The target is an AraC-type DNA-binding domain-containing protein from Eubacteriales, possibly just one domain of it.

Target sequence: MNTTTLKSVFKAVYGMPIASYMKEYRMKLASNMLLQEDKSISELAAAVGYKSQSKFTSAFRDIFQILPTAYQKQVSYTNALANA

Starting nanobody, numbered sequentially along the chain: QVQLQESGGGLVQAGGSLRLSCVASGRTLGNYLFVWFRQAPGKERKFVAAILLDFITYAESVKGRFTISRDNAKNTVHLQMNSLKPEDTAVYYCHSREVLTGEEYWGKGTQVTVSS

Modelled complex:
Amino acid sequence: MNTTTLKSVFKAVYGMPIASYMKEYRMKLASNMLLQEDKSISELAAAVGYKSQSKFTSAFRDIFQILPTAYQKQVSYTNALANA
Amino acid sequence: QVQLQESGGGLVQAGGSLRLSCVASGRTLGNYLFVWFRQAPGKERKFVAAILLDFITYAESVKGRFTISRDNAKNTVHLQMNSLKPEDTAVYYCHSREVLTGEEYWGKGTQVTVSS
């Protein structure tokens, strides 16, 4: 099965291009990793396959409408509320 | 401005269930932090549950009984309350916080009363 045929079959089955699916998958992984609070944004970008922190940050914002650092801060704030 | 409106409160017997809803209107993004608080008479407002993206957390007193969820298409957050106890009696408030500005929004509250 060639690349063009694979992309067409994937879009028909999943309702989105394979590249878009992979981007969403990587950003979902990144959001879960941010919950552990033991990695820098640059380490997290590398862990999900991005060489550039700025490209990672843009991709994260595109998917989630929130910057990775802002998400991390909100998780910390919410954990403080739950533990107070 | 964001406006929050709660619904679904009422009177229920112990062991029963209720489903609260919080509808956000105005300029909303699906990535706002949403928090449920409750306030029993004469008590301070206390944290119940929060949701942001896939991040969900609960107060220890409600874990296993309450489930928070969101429907981004309808800008609605739900709180499913099962196995209700008289100590769950309170006014329940929906709260949202804008991530970048820190601006806070509160609903008017919905009364939940659990009788024995």
């Amino acid at each position: 099965m060639n690349t063009t045929t694979l992309k067409s079959v994937f879009k028909a089955v999943y309702g989105m291009p394979i590249a878009s699916y992979m981007k969403e998958y990587r950003m979902k992984l990144a959001s879960n990793m941010l919950l552990q609070e033991d990695k820098s944004i640059s380490e997290l970008a590398a862990a999900v396959g991005y060489k550039s922190q700025s490209k990672f940050t843009s991709a994260f914002r595109d998917i989630f409408q929130i910057l990775p650092t802002a998400y991390q801060k909100q998780v910390s704030y919410t954990n403080a509320l739950a533990n107070a | 401005q964001v406006q929050l409106q709660e619904s679904g409160g009422g009177l229920v017997q112990a062991g029963g269930s209720l489903r609260l809803s919080c509808v956000a209107s105005g300029r909303t993004l699906g990535n706002y932090l949403f928090v449920w608080f409750r306030q029993a008479p004469g008590k301070e407002r206390k944290f119940v549950a929060a949701i942001l993206l896939d991040f969900i957390t609960y107060a220890e007193s409600v874990k296993g009984r309450f489930t928070i969820s969101r429907d981004n298409a309808k800008n609605t957050v739900h709180l499913q309350m099962n196995s209700l106890k008289p100590e769950d009696t309170a006014v329940y408030y929906c709260h949202s916080r804008e991530v970048l500005t820190g601006e806070e929004y509160w609903g008017k509250g919905t009364q939940v009363t659990v009788s024995s």

Every structure and binding outcome described here is a computational prediction, not a measurement.

The first design makes the change G30R in the nanobody's CDR1 loop, and the predicted stability of the complex stays about the same. Glycine has no lasting contact with the target, while arginine reaches far enough to hydrogen bond to the backbone of target I63. That bond brings no clear gain, perhaps because it ties down a long, flexible side chain. G30 stays.

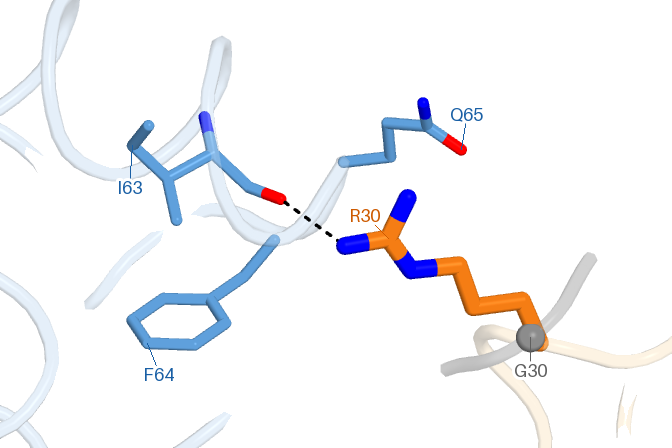
G30R beside target I63, F64 and Q65, with the old side chain in gray, the new one in orange and the target's residues in blue. These views use one predicted model apiece and draw its polar contacts as dashes; some don't hold up in repeat predictions, and the text doesn't count them.

Next door, N31E is predicted to leave the complex about as stable as before. The asparagine makes no consistent contact in this design, and glutamate only brushes target Q65. The added negative charge finds no partner, and the starting sequence remains the best design so far.

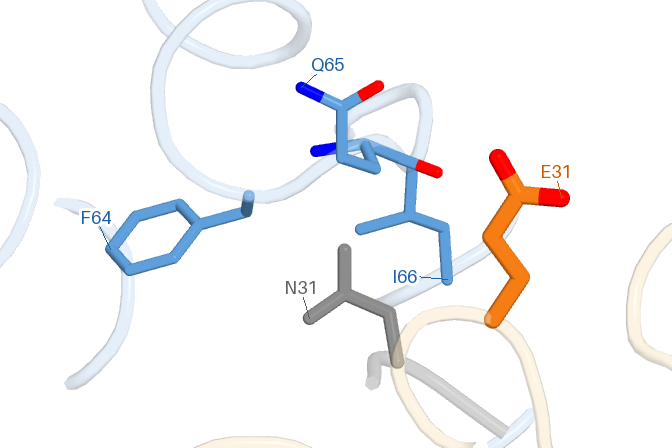
N31E with target F64, Q65 and I66.

T57R, in CDR2, is predicted to stabilize the complex. The short threonine only grazes T78 and A82 on a target helix. Arginine rests against both and hydrogen bonds to target N79 and N83. Its shape seems to suit this patch, with a hydrocarbon stem to cover the small residues and a tip that donates hydrogen bonds to the asparagines. This becomes the best design so far.

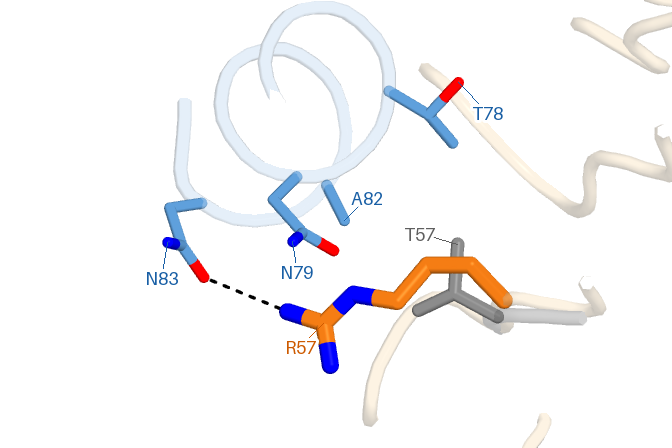
T57R with target T78, N79, A82 and N83.

The next design combines L52I and R57K in CDR2 with G102N in CDR3, and together they are predicted to stabilize the complex further. Isoleucine sits against target Y71 and Q74, as leucine did. Lysine keeps arginine's contacts with T78 and A82 and its hydrogen bond to N79, but gives up the bond to N83. Neither glycine nor asparagine at 102 holds on to the target in this comparison. The contacts do not explain the gain, and no single change can take the credit. All three are carried forward.

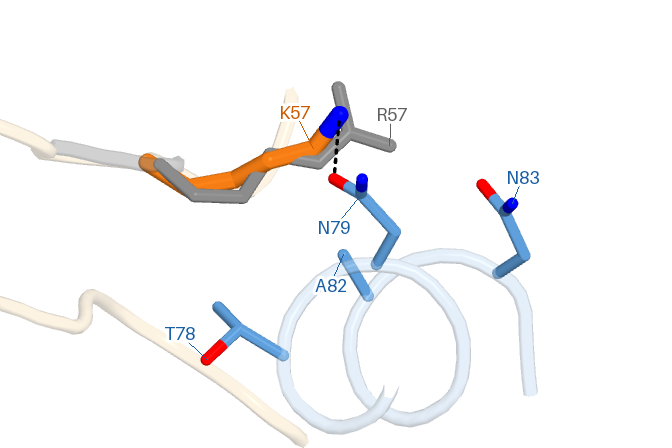
R57K with target T78, N79, A82 and N83.

With L53Y, also in CDR2, the prediction is a less stable complex. Leucine nestles against the aromatic target residues F64 and Y71. Tyrosine keeps those contacts, reaches I66 and adds a hydrogen bond to the F64 backbone. Elsewhere, though, nanobody I52 loses target Y71, V99 loses target A70, and H95 loses its hydrogen bond to target Y77. The larger ring may be gaining contacts at the expense of the surrounding fit, so leucine stays.

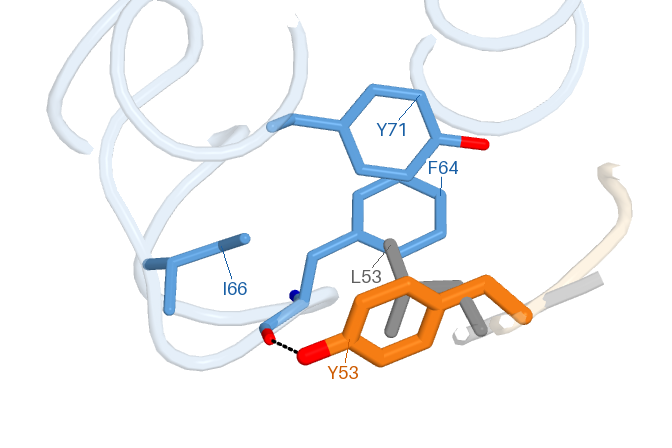
L53Y with target F64, I66 and Y71.

E103N removes a negative charge from CDR3 and makes no appreciable difference to predicted stability. Neither side chain engages the target, so there is little at the interface for the swap to affect. E103 is retained.

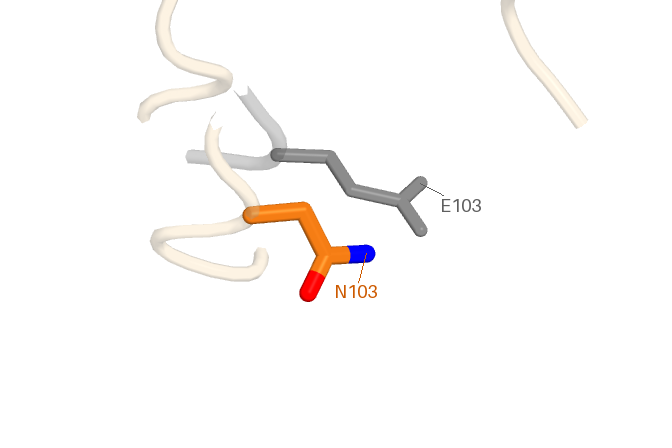
E103N, with no target residue close enough to be drawn.

Back in CDR1, F34V is predicted to stabilize the complex. Neither phenylalanine nor valine has a lasting contact with the target, and the differences appear elsewhere. Nanobody N31 gains a backbone-to-backbone hydrogen bond with target Q65, and nanobody R97 gains a hydrogen bond to target Q74. The effect is probably indirect, with the smaller side chain letting nearby loops settle differently. V34 joins the best design so far.

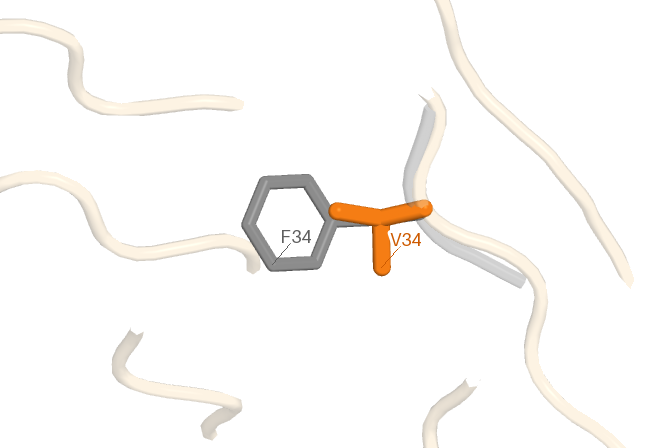
F34V, with no target residue near enough to be shown.

Changing CDR3 with L100Y neither stabilizes nor destabilizes the predicted complex to any clear degree. Tyrosine reaches target A70, where leucine had no regular partner. Meanwhile, nanobody N31 loses its backbone bond with Q65 and its contact with I66, and nanobody F55 comes away from target Y71. The gain and losses may offset each other, and L100 stays.

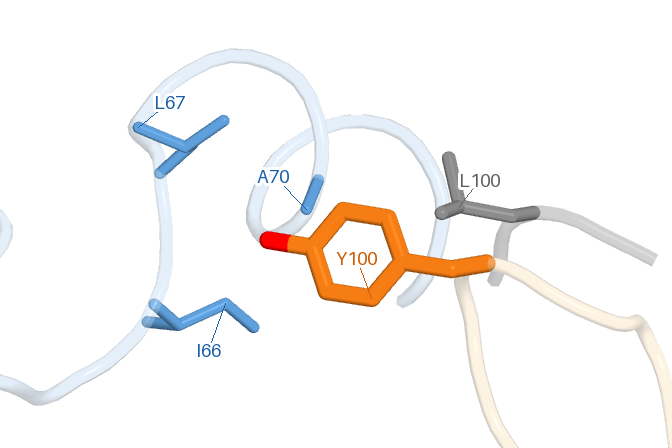
L100Y with target I66, L67 and A70.

R97V, in the same loop, is predicted to destabilize the complex. Arginine lies against target Y77 and hydrogen bonds to target Q74 through both its backbone and its side chain. Valine keeps the backbone bond and the Y77 contact, but has no polar tip to offer Q74. CDR1 also rearranges: N31 loses its backbone bond with Q65 and its contact with I66, while Y32 picks up I66 and the L33 backbone bonds to Q74. Arginine's reach and polarity both plausibly matter, and it is kept.

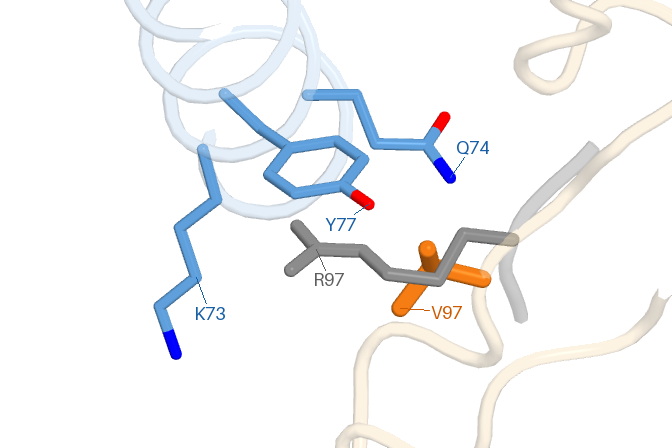
R97V with target K73, Q74 and Y77.

Predicted stability is essentially unchanged by L29V in CDR1. Leucine has no persistent contact, and valine only skims target Q65. Nanobody K57 loses its contact with target T78, and R97 loses its side-chain bond to Q74. Since that loss is tolerated here, the bond alone may not account for arginine's value at 97. The change is not carried forward.

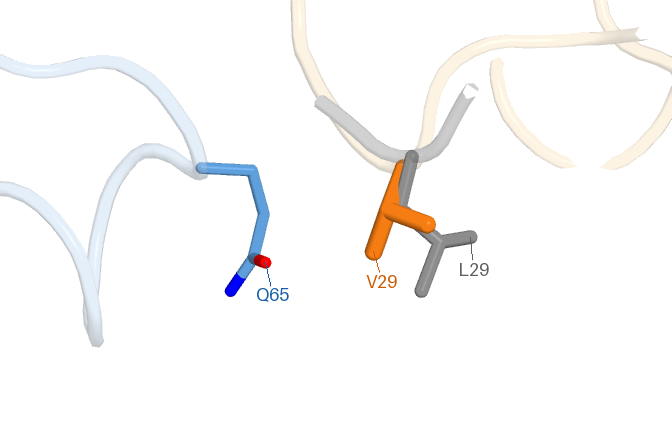
L29V with target Q65.

Taken together, I52L, K57R and L100Y are predicted to destabilize the complex. Leucine at 52 meets target Y71 and Q74 just as isoleucine does. Arginine at 57 bonds to N79 and N83 and touches A82, but lacks lysine's close fit against T78 and N79. Tyrosine at 100 lies against target L67 and A70 and hydrogen bonds to the L67 backbone. Nanobody N31 trades its contacts with F64 and I66, and its backbone-to-backbone bond, for a different hold on Q65.

L100Y was about neutral alone, which hints that I52, K57 or both are preferable to the residues they replaced. The three changes could also interact, so the cause remains open. None is kept.

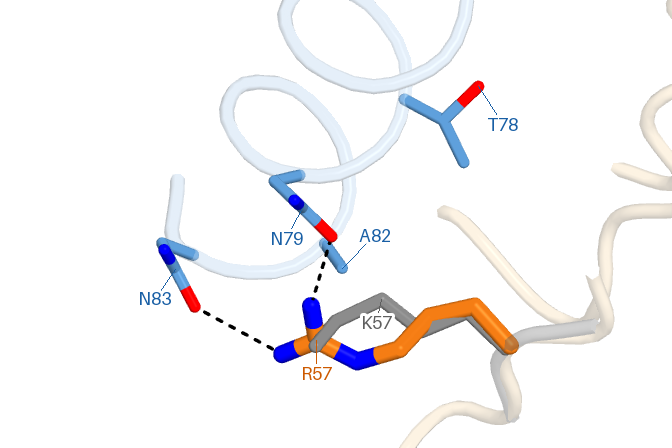
K57R with target T78, N79, A82 and N83.

The CDR1 change Y32L leaves predicted stability about level. Neither residue makes a sustained contact with the target. The neighboring N31 loses its bond to the F64 backbone and its backbone-to-backbone bond with Q65, but now rests against Q65 and bonds to that residue's backbone in another way. This edge of the interface seems to allow more than one arrangement. Y32 stays.

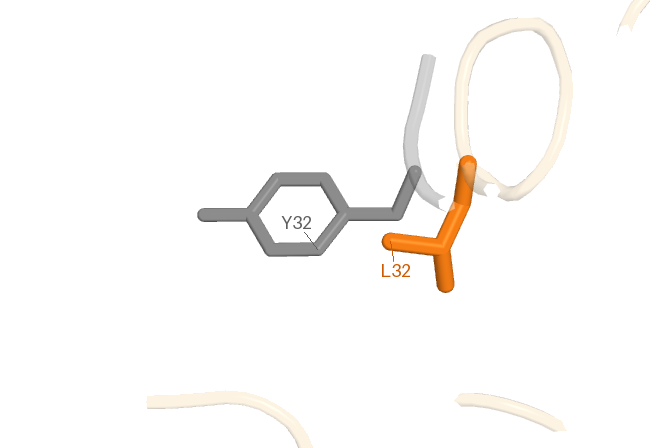
Y32L, with no target residue within drawing range.

Placing tryptophan in CDR3 with R97W is predicted to destabilize the complex. The broad ring covers target K73, Q74 and Y77, but arginine's backbone and side-chain bonds to Q74 both disappear. Although the nanobody's L33 backbone gains a bond to Q74, N31 loses its backbone pairing with Q65 and its contact with I66, and F55 loses target Y71. Covering more surface apparently cannot replace what a slender, charged side chain provides here. R97 remains.

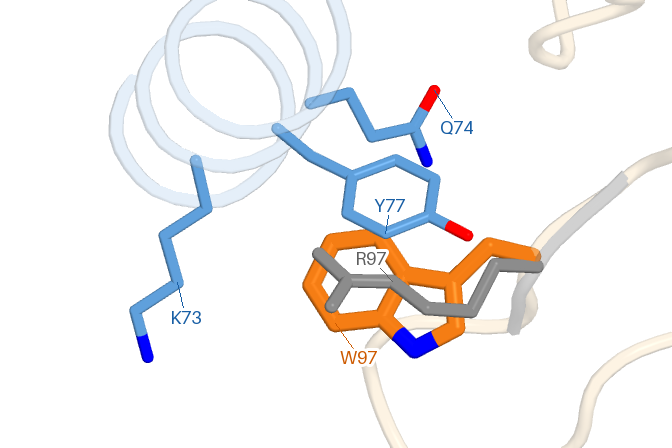
R97W with target K73, Q74 and Y77.

For N31F in CDR1, the predicted effect on the complex is destabilizing. In the best design so far, N31 hydrogen bonds to the backbones of target F64 and Q65 and touches I66. Phenylalanine holds none of these contacts. Nanobody Y32 picks up Q65, but F47 and K57 lose target T78 and F55 loses Y71, suggesting a wider shift in the pose. A bulky ring with no polar group seems poorly suited to this exposed stretch of target backbone. The earlier, neutral N31E was made before these contacts formed, so it tested a different setting. N31 is kept.

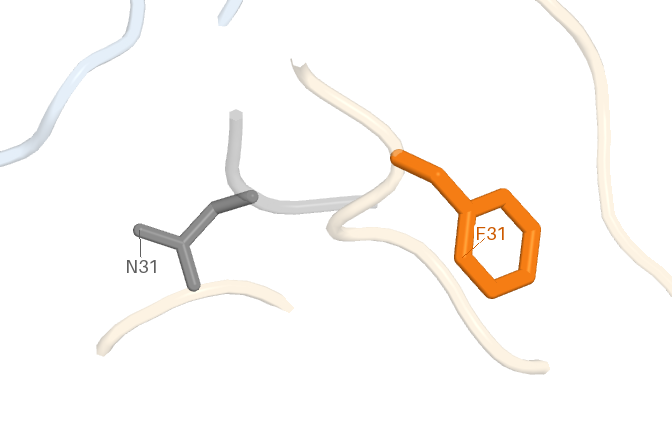
N31F, with the old nanobody laid onto the new pose and no target residue close enough to be drawn.

R97H, in CDR3, is predicted to make the complex less stable. Like valine, histidine keeps the backbone bond to target Q74 and the contact with Y77 but lacks arginine's side-chain bond. Nanobody L100 gains target A70, while N31 loses its backbone pairing with Q65 and its contact with I66, and F55 loses Y71. Histidine is polar, but it is shorter than arginine and usually uncharged, so polarity alone appears insufficient. Arginine stays.

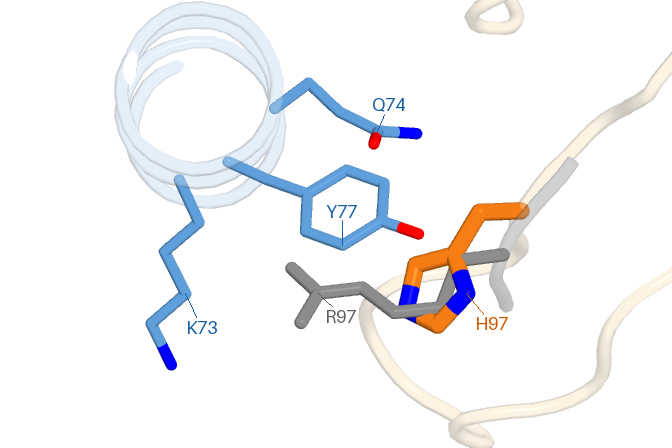
R97H with target K73, Q74 and Y77.

In CDR2, K57Y is predicted to destabilize the complex. Lysine runs along target T78, N79 and A82 and hydrogen bonds to N79, whereas tyrosine touches only T78. Nanobody L33 gains contacts with Q74 and T78, and Y32 with I66, but F47 loses T78 and N31 loses I66 and its backbone pairing with Q65. A rigid ring probably cannot follow the helix surface as lysine does, and the change is dropped.

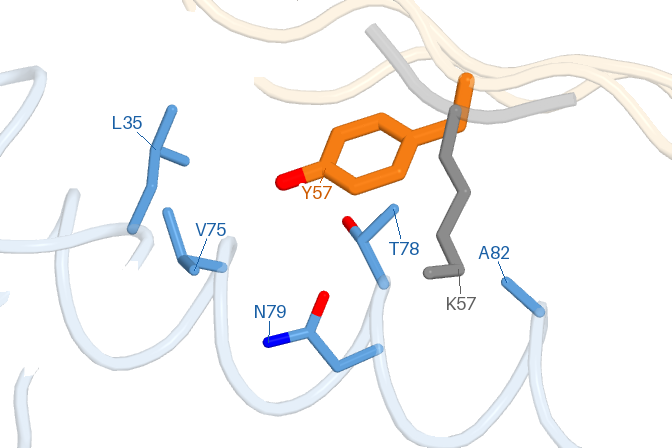
K57Y with target L35, V75, T78, N79 and A82.

At the same position, K57Q lowers the predicted stability of the complex. Glutamine keeps only the contact with target A82, losing T78 and N79. Again F47 comes away from T78, and N31 loses I66 and its backbone pairing with Q65. Glutamine is flexible and can donate hydrogen bonds, so its shortfall suggests that length, positive charge or both matter here. K57 is retained.

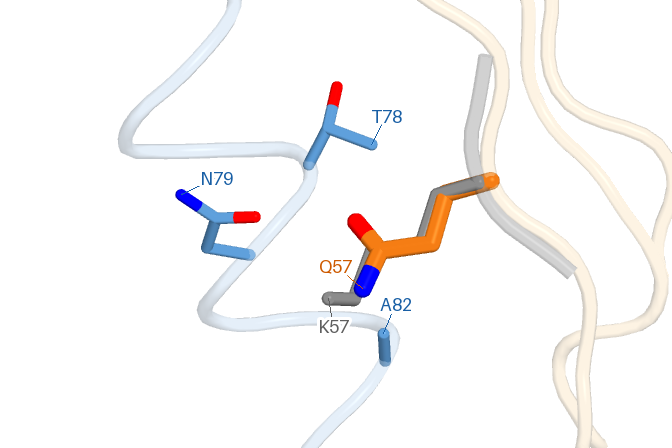
K57Q with target T78, N79 and A82.

The best design overall carries F34V, L52I, T57K and G102N relative to the start. It is predicted to form a far more stable complex, although confidence in the modelled interface is only moderate.

Final nanobody sequence: QVQLQESGGGLVQAGGSLRLSCVASGRTLGNYLVVWFRQAPGKERKFVAAIILDFIKYAESVKGRFTISRDNAKNTVHLQMNSLKPEDTAVYYCHSREVLTNEEYWGKGTQVTVSS

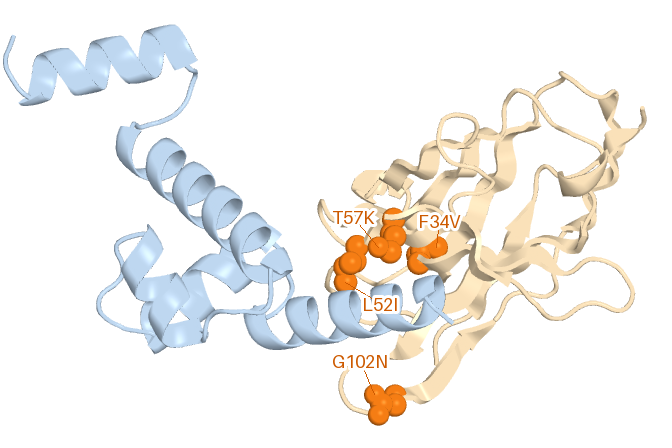
The whole final complex, with the target in pale blue, the nanobody in pale orange and the side chains that differ from the start as orange spheres.

Against this target, the predictions favor a close hydrophobic fit along the helical surface from A70 to A82, supported by well-placed polar groups. Nanobody I52, L53 and F55 gather around target Y71, with L53 also meeting F64 and F55 reaching L35, V75 and T78. Nanobody L33 covers target Q74 and Y77, V99 meets A70 and Q74, and V35, F37 and F47 surround L81. Among the polar contacts, nanobody D54 forms a salt bridge with target K28, H95 bonds to Y77, and N102 bonds to K73 in the final model. Most of these positions were never changed individually, so their roles rest on the modelled structure.

The clearest preferences are for long, flexible, positively charged side chains at nanobody positions 57 and 97: lysine or arginine reaching target N79, and arginine lying against Y77 and bonding to Q74. The predictions also favor leucine over tyrosine at 53, a small polar asparagine over phenylalanine at 31, and valine over phenylalanine at 34, which appears to help without touching the target. They argue against large aromatic rings at 31, 53, 57 and 97, and against shorter, uncharged side chains at 57 and 97. An extra contact at the rim, as at 30 or 100, brings no clear predicted benefit by itself, so each new contact is best judged alongside what happens to the rest of the interface.